Engineer: The target is an ASCH domain-containing protein from the TACK group: MQKKLKFKGKYKEALISGRKKTTLRLSTELKPGDIVILEAGEEELGEAVIERVLDIRIEELTDKHAAEDGFSSKAELLRELKSIYGSSVLREGTRLKLIKFELRKGEVGEK

The starting nanobody, numbered sequentially along its chain, is: QVQLQESGGGLVQAGGSLRLSCTASGRTSSLEAMGWFRQAPGKDREFVAAIRLSSGSTDNAGSVKGRFTISRDNAKNTVYLQMNSLKPEDTAVYYCAADRSTDAFIADLIDYWGQGTQVTVSS

Computed backbone of the complex, before any changes:
């Protein structure tokens, strides 16, 4: 059965547009080449290919990482991670998995 | 469609140990992960630990790392939280959580919740 990669509904537009092409998780069993169903809120968005899975420490996150994750700044990204995982996620040395994916669909919207 | 039943909570002295259990019933074959969140009075519900049911890989919140261990018995559809070296700040209602996604152990995205079990750590 094909696995799902779930997101809050507020990320739907960013995921569809490709502005959000990464996600940060505490751990993952996903590997490059895996195909998953992206889901935002209650809506399936389509299949995505996992392109990369990288280890990253919280202190290594940059504004570029934040932009690829759909945020305007590192500070905004860190606030979201704290909201999801609690303040302990912000401690130096915390390991995260950076998952890069590409939504596999023909066209966005109607033909 | 999935029901979660917690057990094992109670009152314990600081430095003591407790073991929580959570058994899933119903359509459990769709579950990919199970774990625990906790909520102290006046605070937000926070992540404690999770285990992936197929691989057995685990995550722990930094605040409990080295003290709490999550494990599973897939034959019984049960996960356990062994809590050692308990501190008064561990006092909370502990909620079992189960989810159908591979990597979403995020409170807002959890598919199924238990009703919670109280853990109280006295000094």
């Amino acid at each position: 059965m094909q696995k799902k990669l779930k997101f809050k509904g507020k990320y739907k537009e960013a995921l569809i547009s490709g502005r959000k092409k990464t996600t940060l998780r505490l751990s993952t069993e996903l590997k490059p080449g895996d195909i998953v169903i992206l889901e935002a809120g209650e809506e399936e968005l389509g299949e995505a290919v996992i392109e990369r899975v990288l280890d990253i420490r919280i202190e290594e996150l940059t504004d570029k990482h934040a932009a690829e994750d759909g945020f305007s700044s590192k500070a905004e990204l860190l606030r979201e991670l704290k909201s999801i995982y609690g303040s302990s996620v912000l401690r130096e040395g915390t390991r995260l998995k950076l998952i890069k994916f590409e939504l596999r669909k023909g066209e966005v919207g109607e033909k | 469609q999935v029901q979660l039943q917690e057990s094992g909570g109670g009152l314990v002295q600081a430095g003591g140990s407790l073991r929580l259990s959570c058994t899933a019933s119903g359509r459990t074959s769709s579950l990919e992960a199970m774990g625990w969140f906790r909520q102290a009075p006046g605070k937000d519900r926070e992540f404690v630990a999770a285990i992936r049911l197929s691989s057995g890989s685990t995550d722990n919140a930094g605040s409990v790392k080295g003290r709490f261990t999550i494990s599973r018995d897939n034959a019984k559809n049960t996960v356990y939280l062994q809590m050692n070296s308990l501190k008064p700040e561990d006092t909370a209602v502990y909620y079992c959580a189960a989810d159908r996604s591979t990597d979403a152990f995020i409170a807002d995205l959890i598919d199924y919740w238990g009703q919670g079990t109280q853990v109280t750590v006295s000094s």

Analyst: All structures and binding outcomes here are computed predictions, with no measurements behind them.

Engineer: What does Phe105Ser do in the binder's CDR3?

Analyst: It is predicted to bind far better and becomes the best design so far. The phenylalanine only grazes target Tyr85, and serine likewise skims Leu26 and Tyr85. Nearby, binder Asp103 trades hydrogen bonds to target Arg25 and Thr28 for a salt bridge with Arg25, against which binder Ile106 now packs. Removing the bulky ring may let the loop settle.

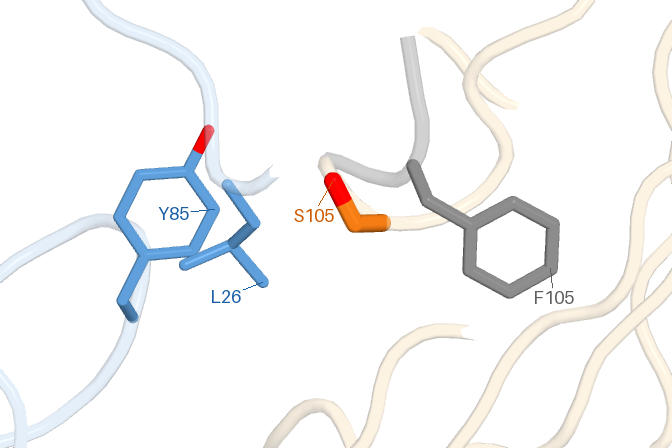
Phe105Ser near target Leu26 and Tyr85, with the old side chain gray, the new one orange and target residues blue. These views use one predicted model apiece and draw its polar contacts as dashes; only those that persist from model to model count as bonds in the text.

Engineer: Keeping Ser105, what about Ile106Met next door?

Analyst: Predicted binding is worse, so isoleucine stays. Both side chains lie against target Arg25, Ile84 and Tyr85, so the contacts don't explain the difference.

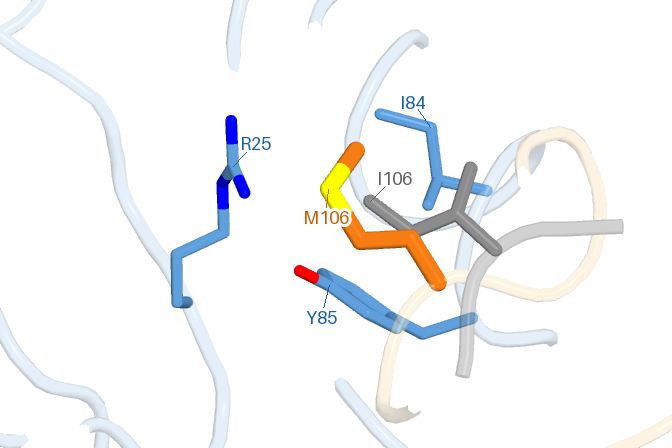
Ile106Met with target Arg25, Ile84 and Tyr85.

Engineer: And Asp59Ile, in CDR2?

Analyst: This variant is also predicted to bind worse and is dropped. Isoleucine keeps the packing against target Leu26 but cannot replace aspartate's hydrogen bond to Ser27. Binder Ser57 also loses its hydrogen bond to target Glu29, and nothing new appears to compensate.

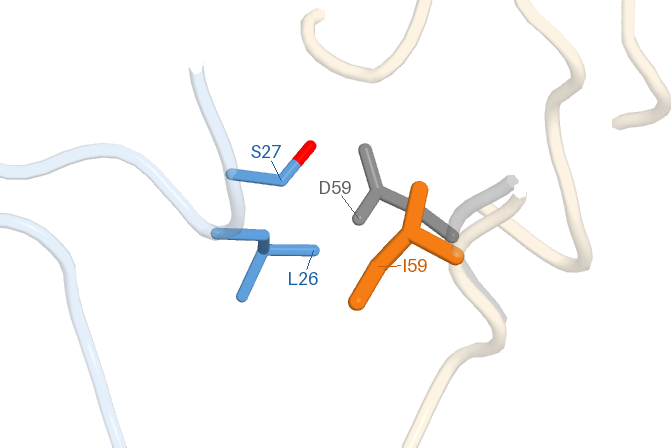
Asp59Ile beside target Leu26 and Ser27.

Engineer: How does Ile106Tyr fare in CDR3?

Analyst: It is expected to bind far worse, and isoleucine remains. No reliable binding arrangement emerges. The large ring may not fit where isoleucine meets target Arg25, Ile84 and Tyr85.

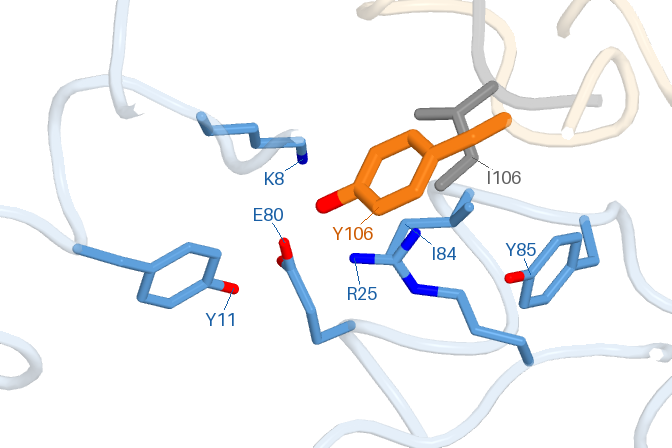
Ile106Tyr among target Lys8, Tyr11, Arg25, Glu80, Ile84 and Tyr85.

Engineer: What about Asp59Phe in CDR2?

Analyst: That is predicted to bind better and joins Ser105 in the best design so far. Aspartate's packing against target Leu26 and hydrogen bond to Ser27 give way to a ring resting on Ser27, while binder Arg52 gains contact with target Thr28. A flat ring may cover this loop better than aspartate or isoleucine.

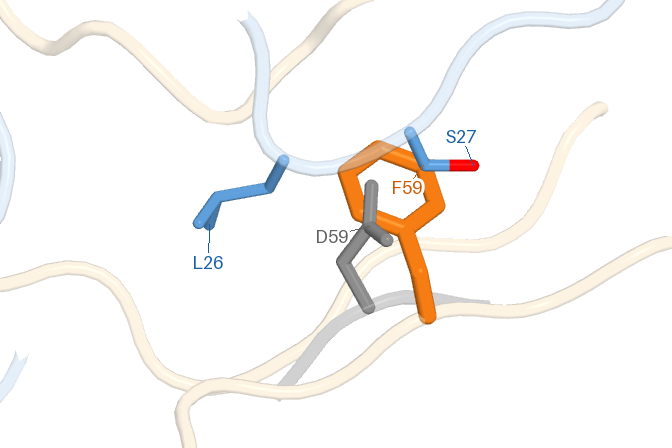
Asp59Phe beside target Leu26 and Ser27.

Engineer: On that design, what does Arg52Thr do in CDR2?

Analyst: Predicted binding is far worse, so arginine stays. It hydrogen-bonds to both the backbone and side chain of target Ser27 and lies along Thr28 and Glu29. Threonine keeps only the Glu29 contact, probably because it is too short for the rest.

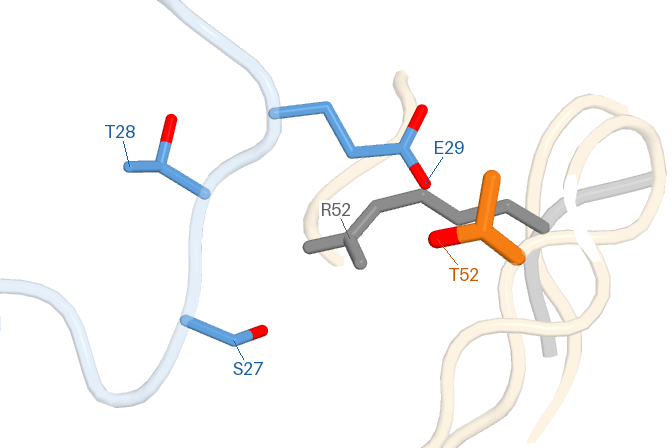
Arg52Thr with target Ser27, Thr28 and Glu29.

Engineer: And Ser57Gly in the same loop?

Analyst: It is predicted to bind about as well, and the change is not adopted. Serine's hydrogen bond to target Glu29 fades to a glancing contact, which suggests that this bond contributes little.

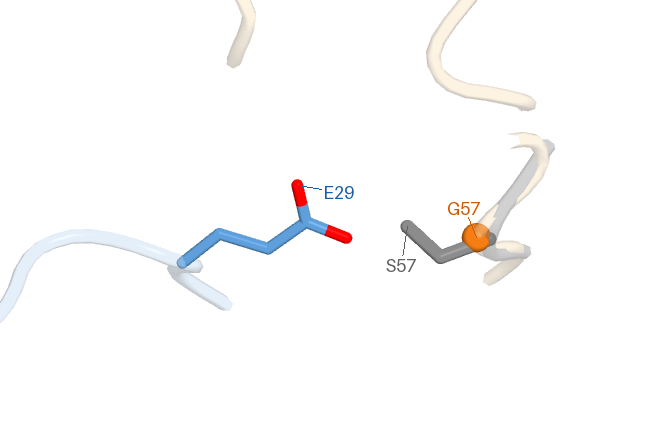
Ser57Gly near target Glu29.

Engineer: What happens with Arg52Tyr + Ser55Lys + Asp103Asn + Ile106Glu, across CDR2 and CDR3?

Analyst: The combination is predicted to bind worse and is set aside. Binder Tyr52 reproduces arginine's contacts, but Lys55 loses serine's hydrogen bond to target Glu29 and brings a positive charge near target Lys31. Binder Asn103 gives up the salt bridge to target Arg25, while binder Glu106 forms one but loses target Tyr85. No single change can take the blame.

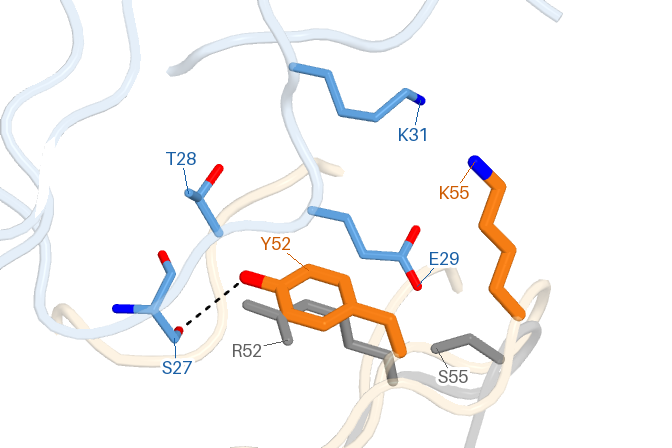
Arg52Tyr + Ser55Lys with target Ser27, Thr28, Glu29 and Lys31.

Engineer: How about Asp108Glu in CDR3?

Analyst: Modelled binding is far worse, so it is not kept. Aspartate packs against target Lys8 and pairs with its charge, whereas glutamate engages target Arg25 and Ile84. The binder shifts, and its Arg52 loses target Ser27 and Thr28. In this version of the loop, the extra length seems disruptive despite the unchanged charge.

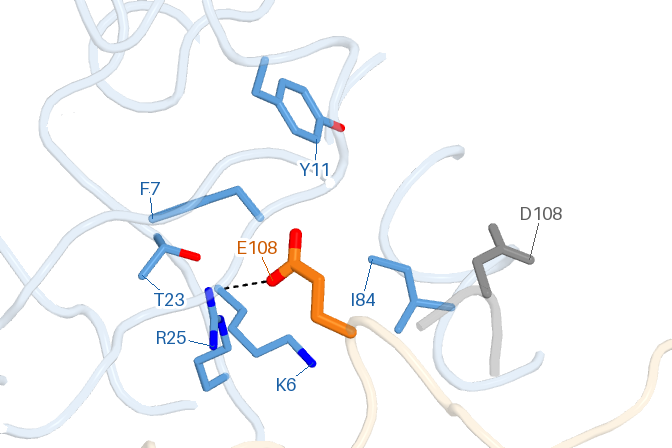
Asp108Glu, with the old binder overlaid on the new pose, near target Lys6, Phe7, Tyr11, Thr23, Arg25 and Ile84.

Engineer: And Asp99Glu + Ile106Asp + Asp108Gln + Leu109Tyr, all in CDR3?

Analyst: This variant is predicted to bind far worse and is discarded. It cannot be placed on the target with confidence. The original residues supply salt bridges to target Lys6 and Lys8 and packing around Phe7 and Ile84, but the effects of replacing each cannot be separated.

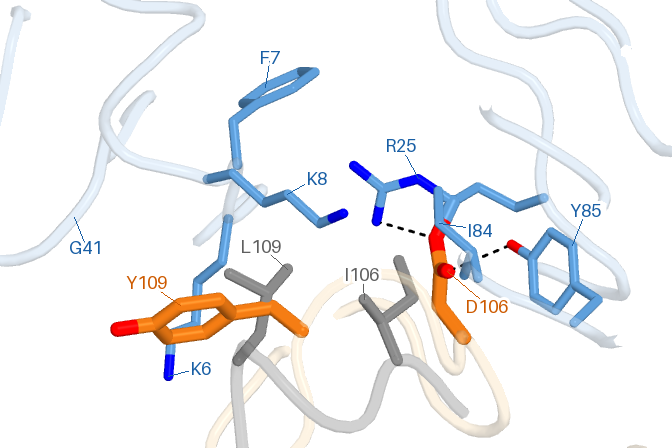
Leu109Tyr + Ile106Asp with target Lys6, Phe7, Lys8, Arg25, Gly41, Ile84 and Tyr85.

Engineer: What about Ser57Arg + Phe59Leu + Leu109Asp + Asp111His, in CDR2 and CDR3?

Analyst: Again the prediction is far worse binding, and the best design so far stands. There is no dependable pose to inspect. Plausible costs include putting a charge where binder Leu109 lies along target Lys6, Phe7 and Lys8, and removing binder Asp111, a salt-bridge partner of Lys6.

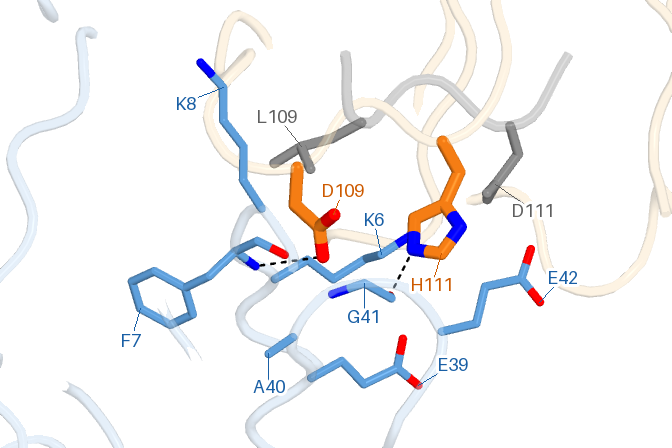
Leu109Asp + Asp111His near target Lys6 to Lys8 and Glu39 to Glu42.

Engineer: How does Ile106Val do in CDR3?

Analyst: It is predicted to bind worse, so isoleucine is retained. Valine still meets target Ile84 and Tyr85 but no longer packs against Arg25, probably because it is one carbon shorter.

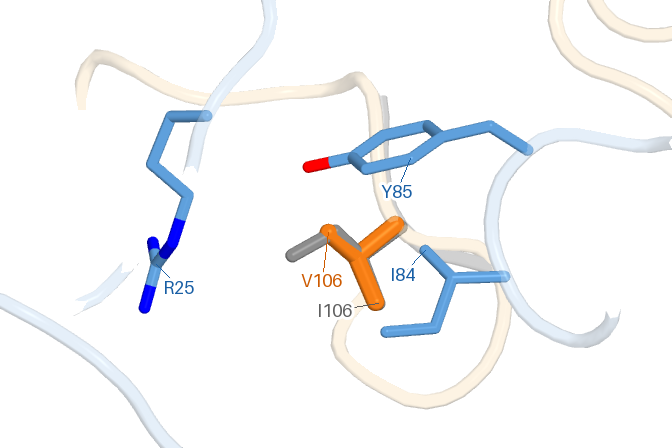
Ile106Val with target Arg25, Ile84 and Tyr85.

Engineer: And Asp99Thr, earlier in that loop?

Analyst: Expected binding is far worse, and the variant is dropped. Aspartate forms a salt bridge with target Lys6, which neutral threonine hardly reaches. Losing that pairing with nothing in return is the likely cost.

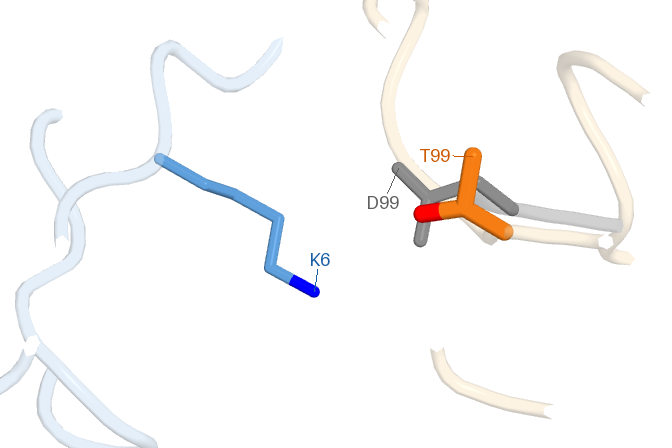
Asp99Thr beside target Lys6.

Engineer: What about Asp108Gln in CDR3?

Analyst: Far worse binding is predicted, so aspartate stays. Glutamine gives up the packing and salt bridge with target Lys8 and only brushes Ile84 and Tyr85. The binder moves, bringing its Ala104 against target Leu30 and its Ser105 against target Arg25, while its Arg52 loses target Ser27 and Thr28. The pairing with Lys8 may help hold the binder in place.

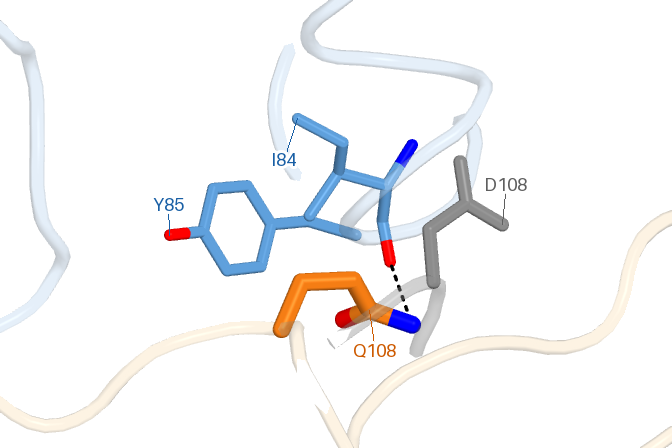
Asp108Gln, with the old binder overlaid on the new pose, near target Ile84 and Tyr85.

Engineer: What does Asp99Thr + Ser101Gly + Ala104Pro + Asp108Glu do in CDR3?

Analyst: It is predicted to bind better, and all four changes enter the best design so far, although Asp99Thr and Asp108Glu each fare far worse alone. Binder Thr99 and Gly101 largely let go of target Lys6, and binder Pro104, like alanine, makes no lasting contact. Here binder Glu108 keeps the salt bridge to target Lys8. Binder Arg100 gains one with target Glu42, while binder Thr102 packs against target Lys3 and forms a backbone-to-backbone hydrogen bond with Lys4. Flexible glycine and rigid proline may reshape the loop, but neither is tested alone.

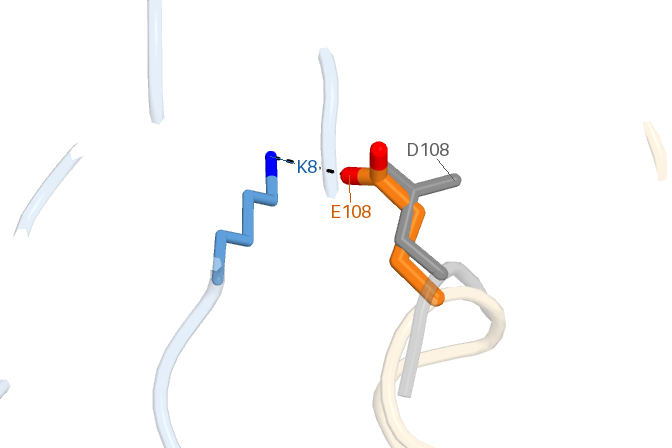
Asp108Glu beside target Lys8.

Engineer: With those four in place, how does Asp103Glu fare in CDR3?

Analyst: It is modelled to bind far worse and is dropped. Both acids pack against target Arg25 and form a salt bridge with it. Elsewhere, binder Arg100 loses its salt bridge to target Glu42, and binder Arg52 and Leu109 stop packing against target Thr28 and Lys8, respectively. Accommodating the longer side chain may displace the loop.

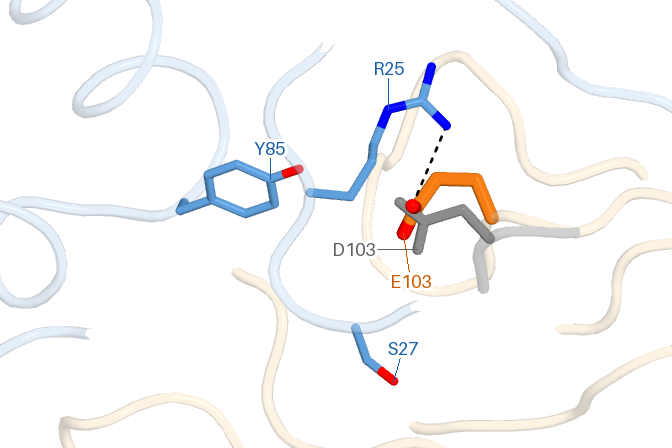
Asp103Glu with target Arg25, Ser27 and Tyr85.

Engineer: And Phe59Asp, restoring the starting residue in CDR2?

Analyst: Predicted binding is worse, so phenylalanine remains. A hydrogen bond to target Ser27 replaces the ring's packing there, and binder Arg52 loses contact with target Thr28. The ring's advantage seems to persist with the altered CDR3.

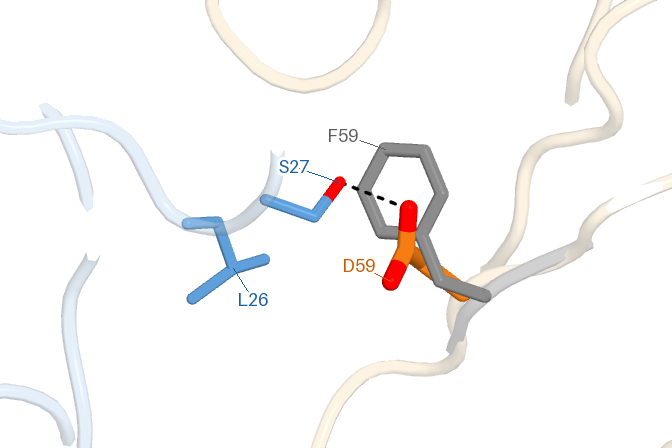
Phe59Asp beside target Leu26 and Ser27.

Engineer: Which design is best overall?

Analyst: The one carrying Asp59Phe + Asp99Thr + Ser101Gly + Ala104Pro + Phe105Ser + Asp108Glu. It is predicted to bind far better than the start, with a confidently modelled interface. Its sequence is: QVQLQESGGGLVQAGGSLRLSCTASGRTSSLEAMGWFRQAPGKDREFVAAIRLSSGSTFNAGSVKGRFTISRDNAKNTVYLQMNSLKPEDTAVYYCAATRGTDPSIAELIDYWGQGTQVTVSS

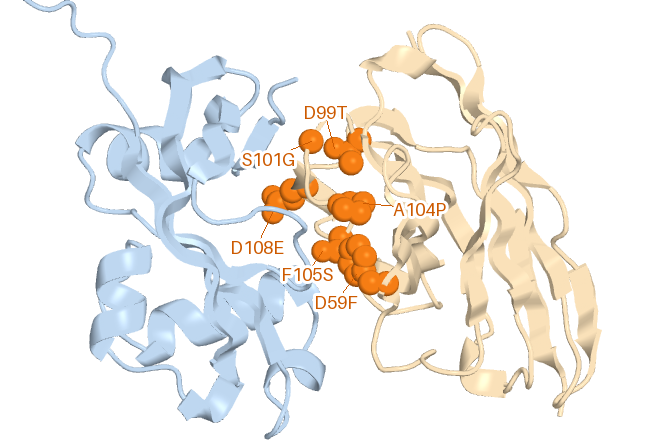
The final complex, with the target pale blue, the binder pale orange and the side chains that differ from the start as orange spheres.

Engineer: What does this target want from a binder?

Analyst: The predictions favor a CDR3 that meets the target's positive charges with acids: binder Asp103 for target Arg25, an acid at binder position 108 for target Lys8, and binder Asp111 for target Lys6. Aliphatic side chains supply the packing, with binder Ile106 against target Arg25, Ile84 and Tyr85, and binder Leu109 along target Lys6 to Lys8. At binder position 105, small serine is preferred to phenylalanine. In CDR2, the predictions favor a long hydrogen-bonding side chain at 52 and phenylalanine at 59, both meeting target Ser27.

They argue against shortening binder Arg52 to threonine, lengthening Asp103, removing the charge at 108, or replacing Ile106 even with methionine or valine. Context also matters: binder Thr99 and Glu108 are disfavored singly and favored only together, alongside Gly101 and Pro104.